# Reshaping a minibinder for a Bacteroidota DUF6265 protein

The surface this binder covered, on a DUF6265 domain-containing protein from Bacteroidota, was a stretch of strands and loops where exposed aromatic and aliphatic side chains lay among mostly acidic neighbours.

The target sequence: MKYLLLLLLFSTSICFSQTEKTLAPKLQNIAWISGNWKGEAFGGKTEENWSKPSGGSMMATFKLIDKNEVVFYEIEIIREIENSLLLQLKHFGNDLKGWETKDETVDFPLIKLTSTKAIFKGMTFEKVNDNEMNVYVDIKDENGNIENVKFNYKK

The helical, 77-residue starting binder: MRRLREEMERLERELGRENPGAEPLFRRFRRALERGSSRDLLQFLRFFLYIMGRSGRRSPRMRRLLAAAEEEVERRQ

Predicted complex (target, then binder):
Amino acid sequence: MKYLLLLLLFSTSICFSQTEKTLAPKLQNIAWISGNWKGEAFGGKTEENWSKPSGGSMMATFKLIDKNEVVFYEIEIIREIENSLLLQLKHFGNDLKGWETKDETVDFPLIKLTSTKAIFKGMTFEKVNDNEMNVYVDIKDENGNIENVKFNYKK
Amino acid sequence: MRRLREEMERLERELGRENPGAEPLFRRFRRALERGSSRDLLQFLRFFLYIMGRSGRRSPRMRRLLAAAEEEVERRQ
């Protein structure tokens, strides 16, 4: 009986949560992404370290660790561009040799920014609290099927 | 699964010529094929396709491996 009443109240609250406002595409509005984050993915440990906004950009390193060995690195930036934000990254082997060519990057343009979410095309950052965030990554095959993979990060 | 194993084995024989720093990734791929649960393998294959499919350049050998991985993901859905 108690739990049925809670379900009804929860349903009505969901209807009103869609009033969250879109924020200007400025790095100060995503500064909560900065920090030293630890998580797990693909059976290994992940570390992601984001700088605070500076020079019109935020910069990060990422590594996947399995059995005390780095499997690969990413170097990432989010930079302010005209009237938006752009996340760009490259992949590197454990010897820091790049997998993309000199002039090629993997790009994620911003779709929408709110107080709790930075939604890039294919990658979403979600603030849970000051010490926890989620990163959601869309994996799409050639047939257009999409799976959303969640990374739960904690400081 | 047999096609995916064959393409992975073929790529491993050639790693020293193209991508020595990627050896840990491919070693982990092979272990997932050999010992992973079906769920763990599927998550790894999707992750692998995400990383390598987004690269700006792909070799013919990598294309064959990616195709075999896509086929395995499709079979498991």

The structures and binding effects that follow, however believable, were computed and never measured. Each variant was built on and compared with the template, the best design up to that point.

## Ala22Ser/Phe47Lys

Binder Ala22 rested on target Trp99, and Phe47 on target Phe42, Leu64 and Phe72. Swapping both was predicted to be deleterious. No reliable pose emerged, perhaps because lysine brought charge into a greasy patch.

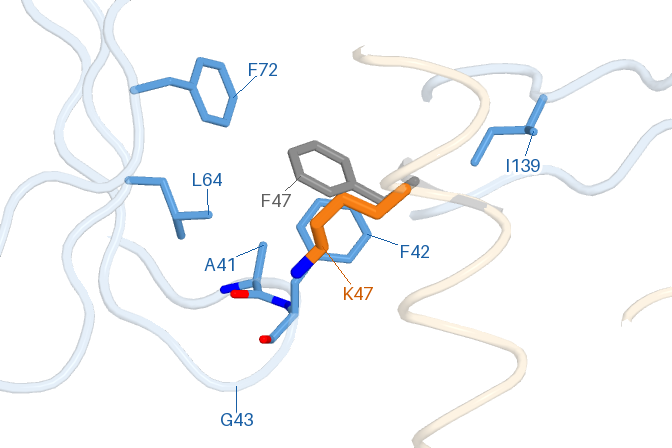
Phe47Lys overlaid on the template's pose, old side chain gray and new orange, with target residues including Phe42, Leu64 and Phe72 blue. In every panel, a dashed line is a polar contact in that particular model; the text goes by what most predictions agree on, which may be fewer bonds.

## Pro20Asp/Arg27Val/Ser55Gln/Glu70Asp

Binder Arg27 formed a salt bridge with target Glu69. Pro20 and Ser55 grazed the target, and Glu70 sat near its like-charged Glu142. The variant was expected to reduce affinity. Its placement was uncertain, leaving the lost bridge only a suspect.

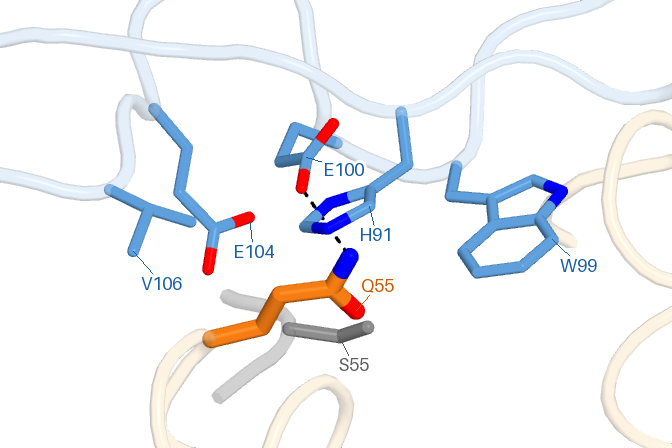
Ser55Gln near target Trp99 and Glu100.

## Gly21Gln/Arg46His

Binder Gly21 made a backbone hydrogen bond with target Asn94, while Arg46 touched target Ile139 and paired with Glu147. The prediction was deleterious, with no dependable pose. Histidine, shorter and mostly uncharged, probably could not sustain that pairing.

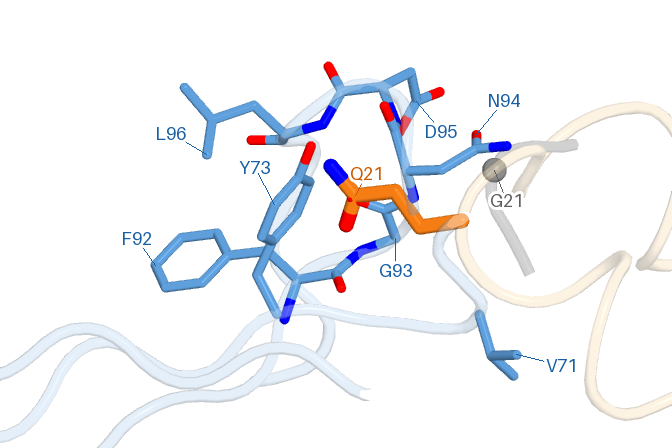
Gly21Gln on the template's pose, near target Asn94 and Asp95.

## Arg27Met/Ile51Glu

Besides Arg27's bridge to target Glu69, this variant altered binder Ile51, nestled against target Phe72, His91 and Trp99. Reduced affinity was expected. The complex could not be modelled confidently; burying a carboxylate among rings may have been costly.

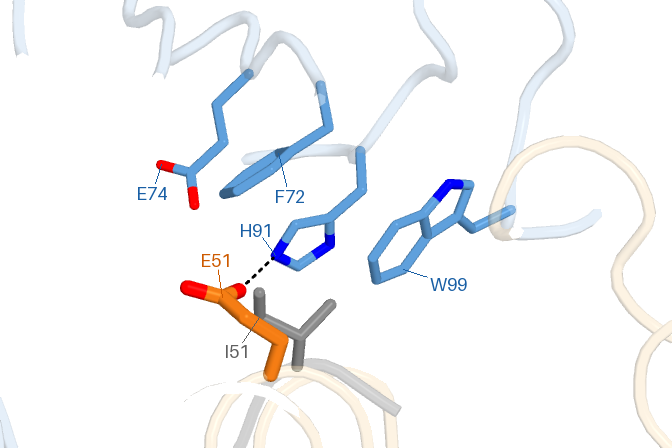
Ile51Glu with target Phe72, His91 and Trp99.

## Arg28Phe/Tyr50Trp

Binder Arg28 contacted target Phe42 and paired with Asp66; Tyr50 lay on target Val137 and Ile139. These swaps were expected to enhance affinity greatly, and the variant became the template.

The pose shifted. Phe28 covered target Phe42, Leu64, Asp66 and Val71, while Trp50 spanned target Phe108, Ile139 and Lys140. Binder Arg35 now bridged to target Asp66. Broader nonpolar burial with that acid still paired was a plausible explanation, though neither swap was tested alone.

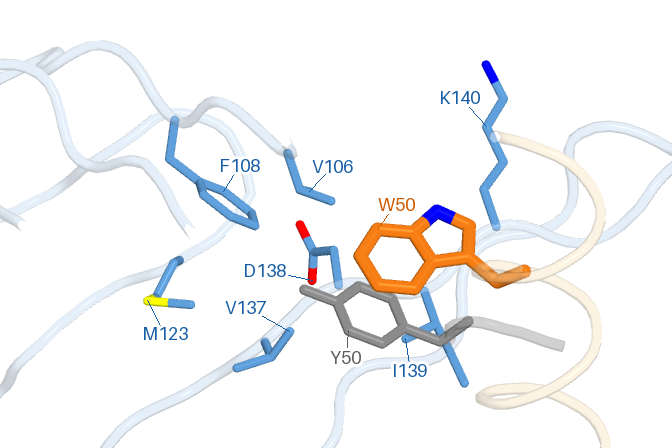
Tyr50Trp with target Phe108, Ile139 and Lys140.

## Arg31Trp/Arg35Ala

Both binder arginines paired with target Asp66, and Arg31 also reached target Glu69 and Lys67. Replacing them was predicted to be strongly deleterious. Trp31 only brushed the surface and Ala35 lost contact, apparently depriving Asp66 of its partners.

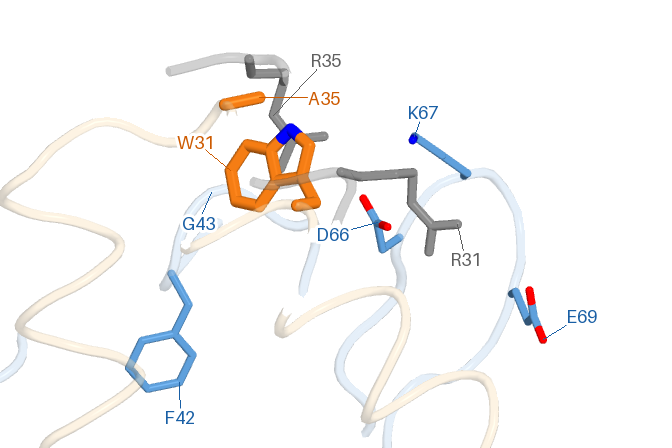
Arg31Trp/Arg35Ala near target Asp66, Lys67 and Glu69.

## Leu25Met/Phe28Thr/Arg35Met/Arg58Gln

Binder Leu25 touched target Val71 and Trp99, Phe28 covered the patch around target Leu64, and Arg35 and Arg58 paired with target Asp66 and Glu142. A large reduction in affinity was expected. Met25 preserved its contacts, but both bridges vanished. Thr28 hydrogen-bonded to Asp66, probably poor compensation for the ring's packing.

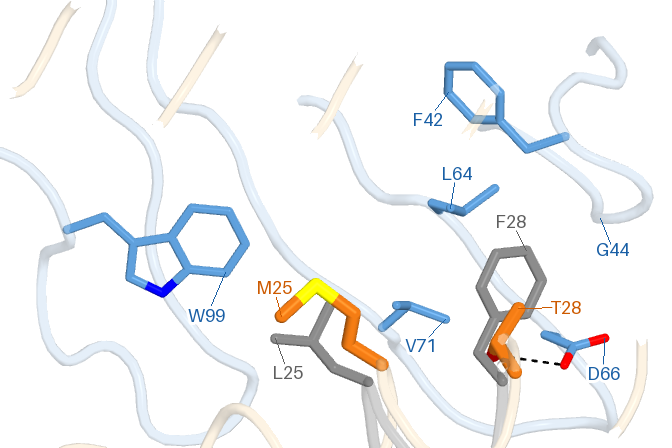
Phe28Thr/Leu25Met with target Leu64, Asp66, Val71 and Trp99.

## Arg31Lys/Arg35Ile/Gln43Asn/Phe44Met

Binder Arg31 and Arg35 flanked target Asp66. Gln43 touched target Phe42 and Val149 and hydrogen-bonded to Glu147, while Phe44 met target Phe42, Leu64 and Phe72. This combination was predicted to be highly deleterious.

In a shifted pose, Lys31 kept the Asp66 bridge but neared the target's like-charged Lys67. Ile35 disengaged, Asn43 lost the hydrogen bond, and Met44 left Leu64 and Phe72. The damage was probably shared.

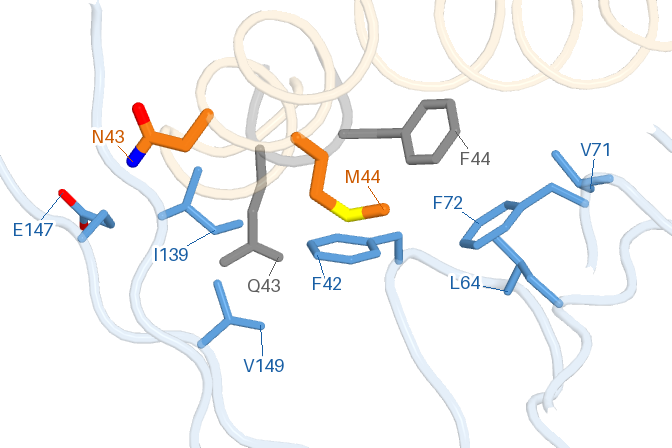
Phe44Met/Gln43Asn with target Phe42, Leu64, Phe72 and Glu147.

## Trp50Leu/Arg58His

Binder Trp50 stretched across target Phe108, Ile139 and Lys140, and Arg58 paired with target Glu142. The swaps were expected to reduce affinity sharply. Leu50 retained only Ile139 and His58 made no lasting contact, suggesting that hydrophobicity without the indole's breadth was insufficient.

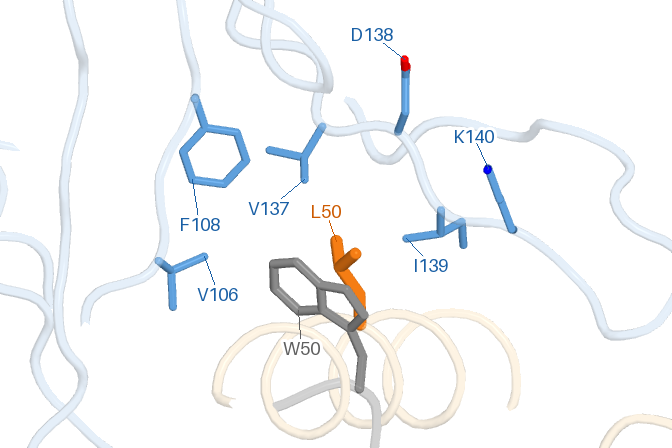
Trp50Leu with target Phe108, Ile139 and Lys140.

## Pro24Thr/Arg27Asn/Arg46Ser/Phe47Tyr

Binder Pro24 leaned on target Asn94, Arg27 and Arg46 paired with target Glu69 and Glu147, and Phe47 touched target Phe42 and Ile139. The prediction was strongly deleterious. Thr24 hydrogen-bonded to Asn94, and Tyr47 to target Glu74 and His91, but both salt bridges disappeared. Those losses, or the cost of burying a hydroxyl, may have outweighed the gains.

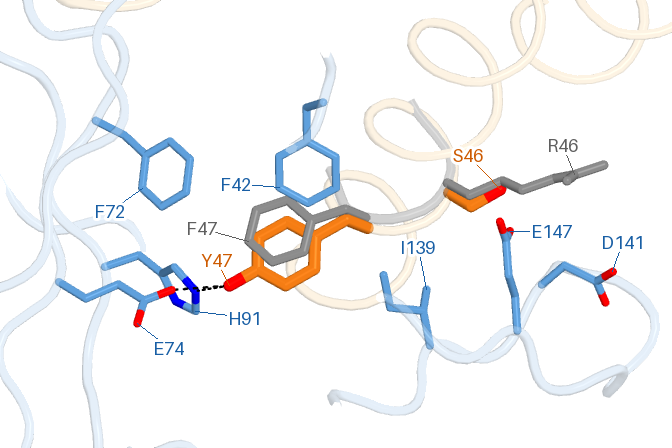
Phe47Tyr/Arg46Ser with target Glu74, His91 and Glu147.

## Pro24Ile/Gln43Val

Here binder Pro24, beside target Asn94, changed along with Gln43, the hydrogen-bond partner of target Glu147. Affinity was expected to fall. Ile24 added contact with target Glu69, but Val43 touched only target Phe42, presumably lacking glutamine's reach and polar tip.

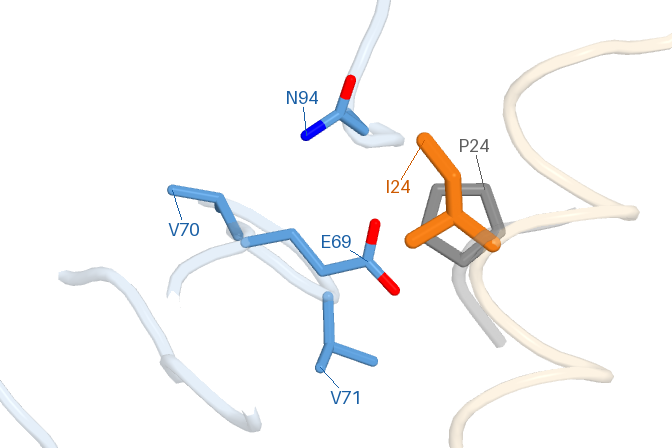
Pro24Ile near target Glu69 and Asn94.

## Arg31Asn/Arg35Asn/Asp40Leu/Arg58Asn

The three binder arginines bridged to target Asp66, Glu69 and Glu142, while Asp40 sat against target Phe42 and Gly43. The variant was predicted to be markedly deleterious. Asn31 hydrogen-bonded to Asp66 and Leu40 kept Phe42, but the other asparagines disengaged. Removing so much positive charge likely suited this acidic rim poorly.

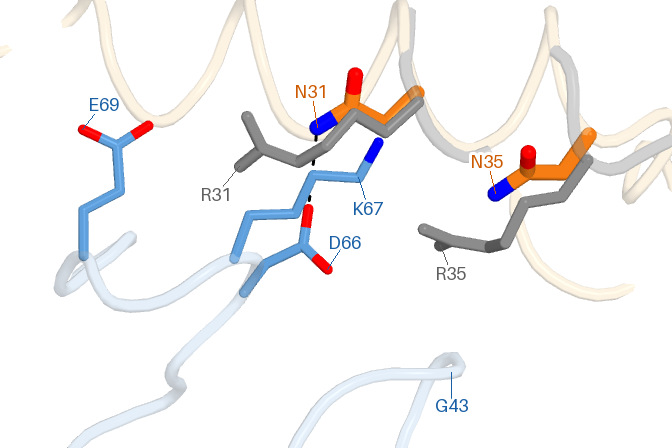
Arg31Asn/Arg35Asn near target Asp66 and Lys67.

## Pro24Glu/Phe47Ile

Binder Pro24 bordered target Asn94, and Phe47 lay against target Phe42 and Ile139. A steep loss of affinity was expected, and no trustworthy pose was found. Isoleucine may have filled the ring's space badly, or glutamate may have repelled nearby target Glu69.

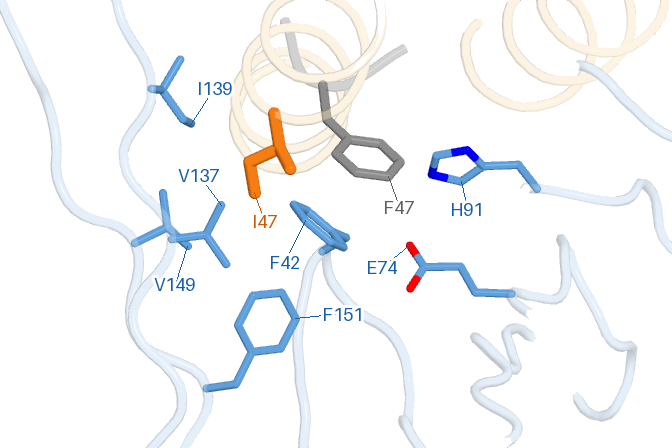
Phe47Ile with target Phe42 and Ile139.

## Leu25Pro/Phe28Lys/Asp40Asn/Phe47Val

Binder Leu25 touched target Val71 and Trp99, while Phe28, Asp40 and Phe47 surrounded target Phe42. Swapping all four was predicted to be severely deleterious. The binding mode was unresolved, but losing two rings and inserting a helix-disrupting proline offered likely causes.

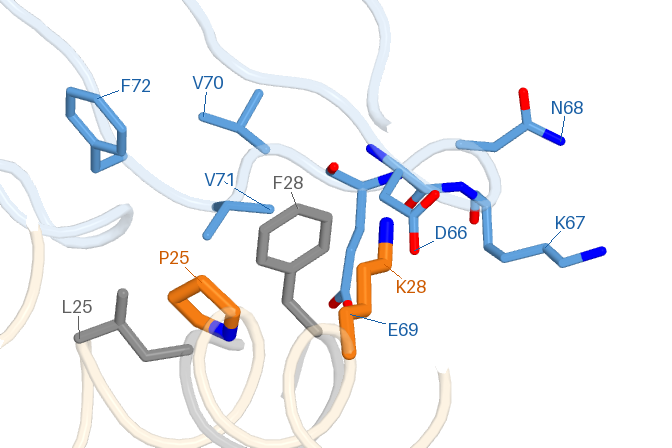
Phe28Lys/Leu25Pro on the template's pose, near target Asp66 and Val71.

## Leu25Ile/Arg27Tyr/Gln43Arg/Trp50Glu

Binder Leu25 contacted target Val71 and Trp99, Arg27 target Glu69, Gln43 target Glu147, and Trp50 the patch around target Ile139. The swaps were expected to reduce affinity substantially.

Arg43 gained a bridge to Glu147, and Ile25 traded Val71 for target Phe72. However, Tyr27 scarcely reached Glu69 and Glu50 kept only Ile139. The lost bridge and indole plausibly dominated.

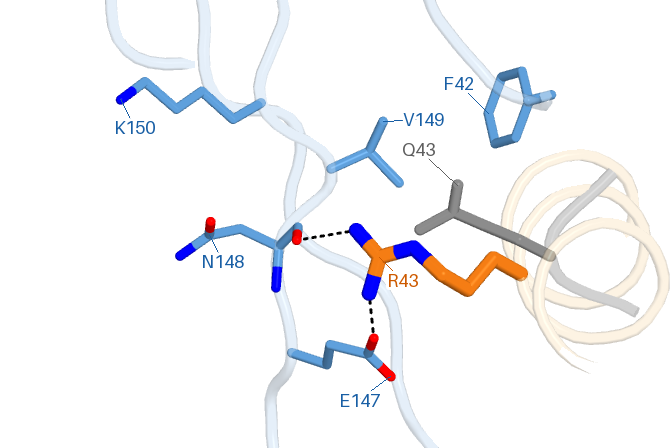
Gln43Arg with target Phe42, Glu147 and Asn148.

## Asp40Ser/Arg54Ala/Arg57Ile/Arg63Lys

Binder Asp40 touched target Phe42 and Gly43, and Arg54 target Val106. Arg57 hydrogen-bonded to the target's Trp99 backbone, and Arg63 paired with its Glu142. The predicted effect was deleterious.

Lys63 preserved its bridge and Ser40 kept Phe42, but Ala54 lost contact and Ile57 merely rested on target Glu100. Binder Arg58 also released Glu142, so several peripheral losses may have added up.

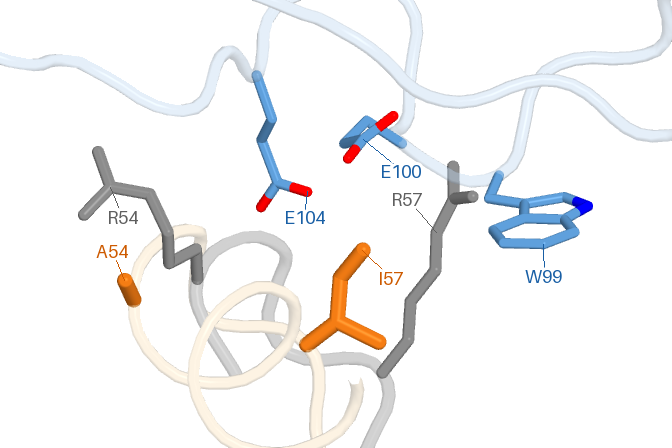
Arg57Ile/Arg54Ala near target Trp99 and Glu100, with the old binder overlaid on the new pose.

## Gly21Ser/Arg31Ser/Gly53Arg/Ala67Arg

Binder Gly21 skimmed the target's Asn94 loop, Arg31 bridged to target Asp66 and Glu69, and Gly53 and Ala67 had no steady contacts. This variant was predicted to be beneficial and became the template.

Ser21 hydrogen-bonded to target Asp95, and Ser31 to Asp66. Arg53 bonded to the target's Lys140 backbone and lay along Asp141 and Glu142, while binder Arg67 stayed unengaged. Binder Glu34 gained a bridge to target Lys67, though Arg58 lost its own. The new polar contacts probably helped together, and with Arg35 retained, Arg31 appeared dispensable.

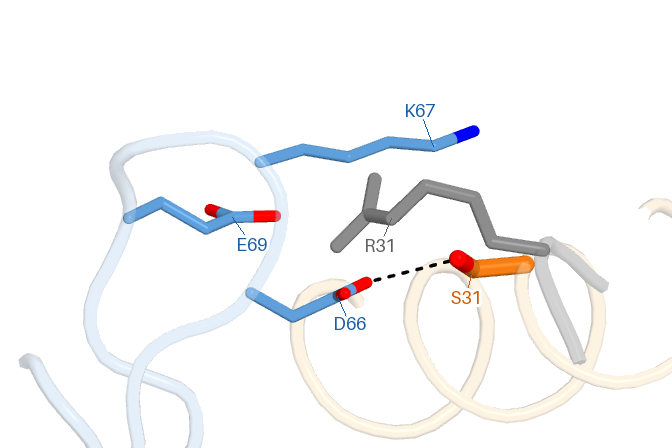
Arg31Ser with target Asp66, Lys67 and Glu69.

## Pro24Gly/Leu25Ile

Binder Pro24 rested on target Asn94, and Leu25 on target Trp99. The pair was expected to reduce affinity. Ile25 kept Trp99 and added target Phe72, but binder Phe47 lost Phe72, and Gly24 hardly reached Asn94. Glycine's flexibility and missing side chain may have loosened this end of the helix.

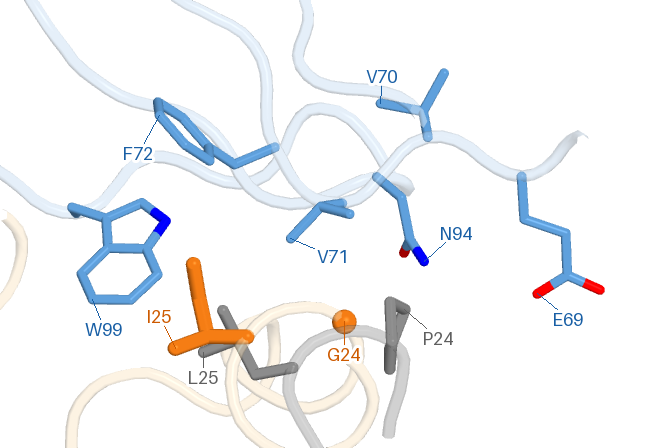
Leu25Ile/Pro24Gly with target Phe72, Asn94 and Trp99.

## What the target asked of a binder

The best design carried Arg28Phe/Tyr50Trp and Gly21Ser/Arg31Ser/Gly53Arg/Ala67Arg. It had a confidently modelled interface and was expected to enhance affinity greatly over the start.

Its sequence: MRRLREEMERLERELGRENPSAEPLFRFFRSALERGSSRDLLQFLRFFLWIMRRSGRRSPRMRRLLRAAEEEVERRQ

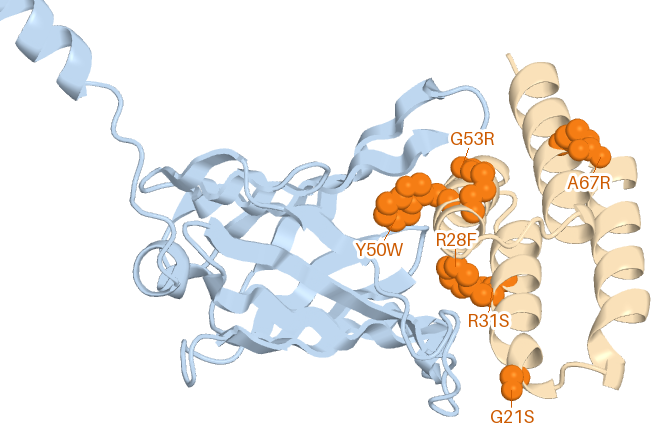
The final complex, target pale blue and binder pale orange, with side chains that differ from the start as orange spheres.

The predictions favored an aromatic core: binder Phe28, Phe44 and Phe47 around target Phe42, Leu64 and Phe72, and the broad Trp50 across target Phe108 and Ile139. Hydrophobic binder Leu25, Phe48, Ile51 and Met52 enclosed target Trp99, with Pro24 against target Asn94.

At the rim, they favored binder arginines at 27, 35 and 46 facing target Glu69, Asp66 and Glu147, and at 53, 57 and 63 reaching the target's loops. Binder Ser21, Ser31 and Gln43 supplied hydrogen bonds, and Glu34 complemented target Lys67.

Because swaps always came in groups, individual preferences remained inferences. Still, the predictions argued against shrinking the core rings, placing charge among them, or removing Arg35, and new hydrogen bonds did not rescue variants that gave up core packing or several salt bridges.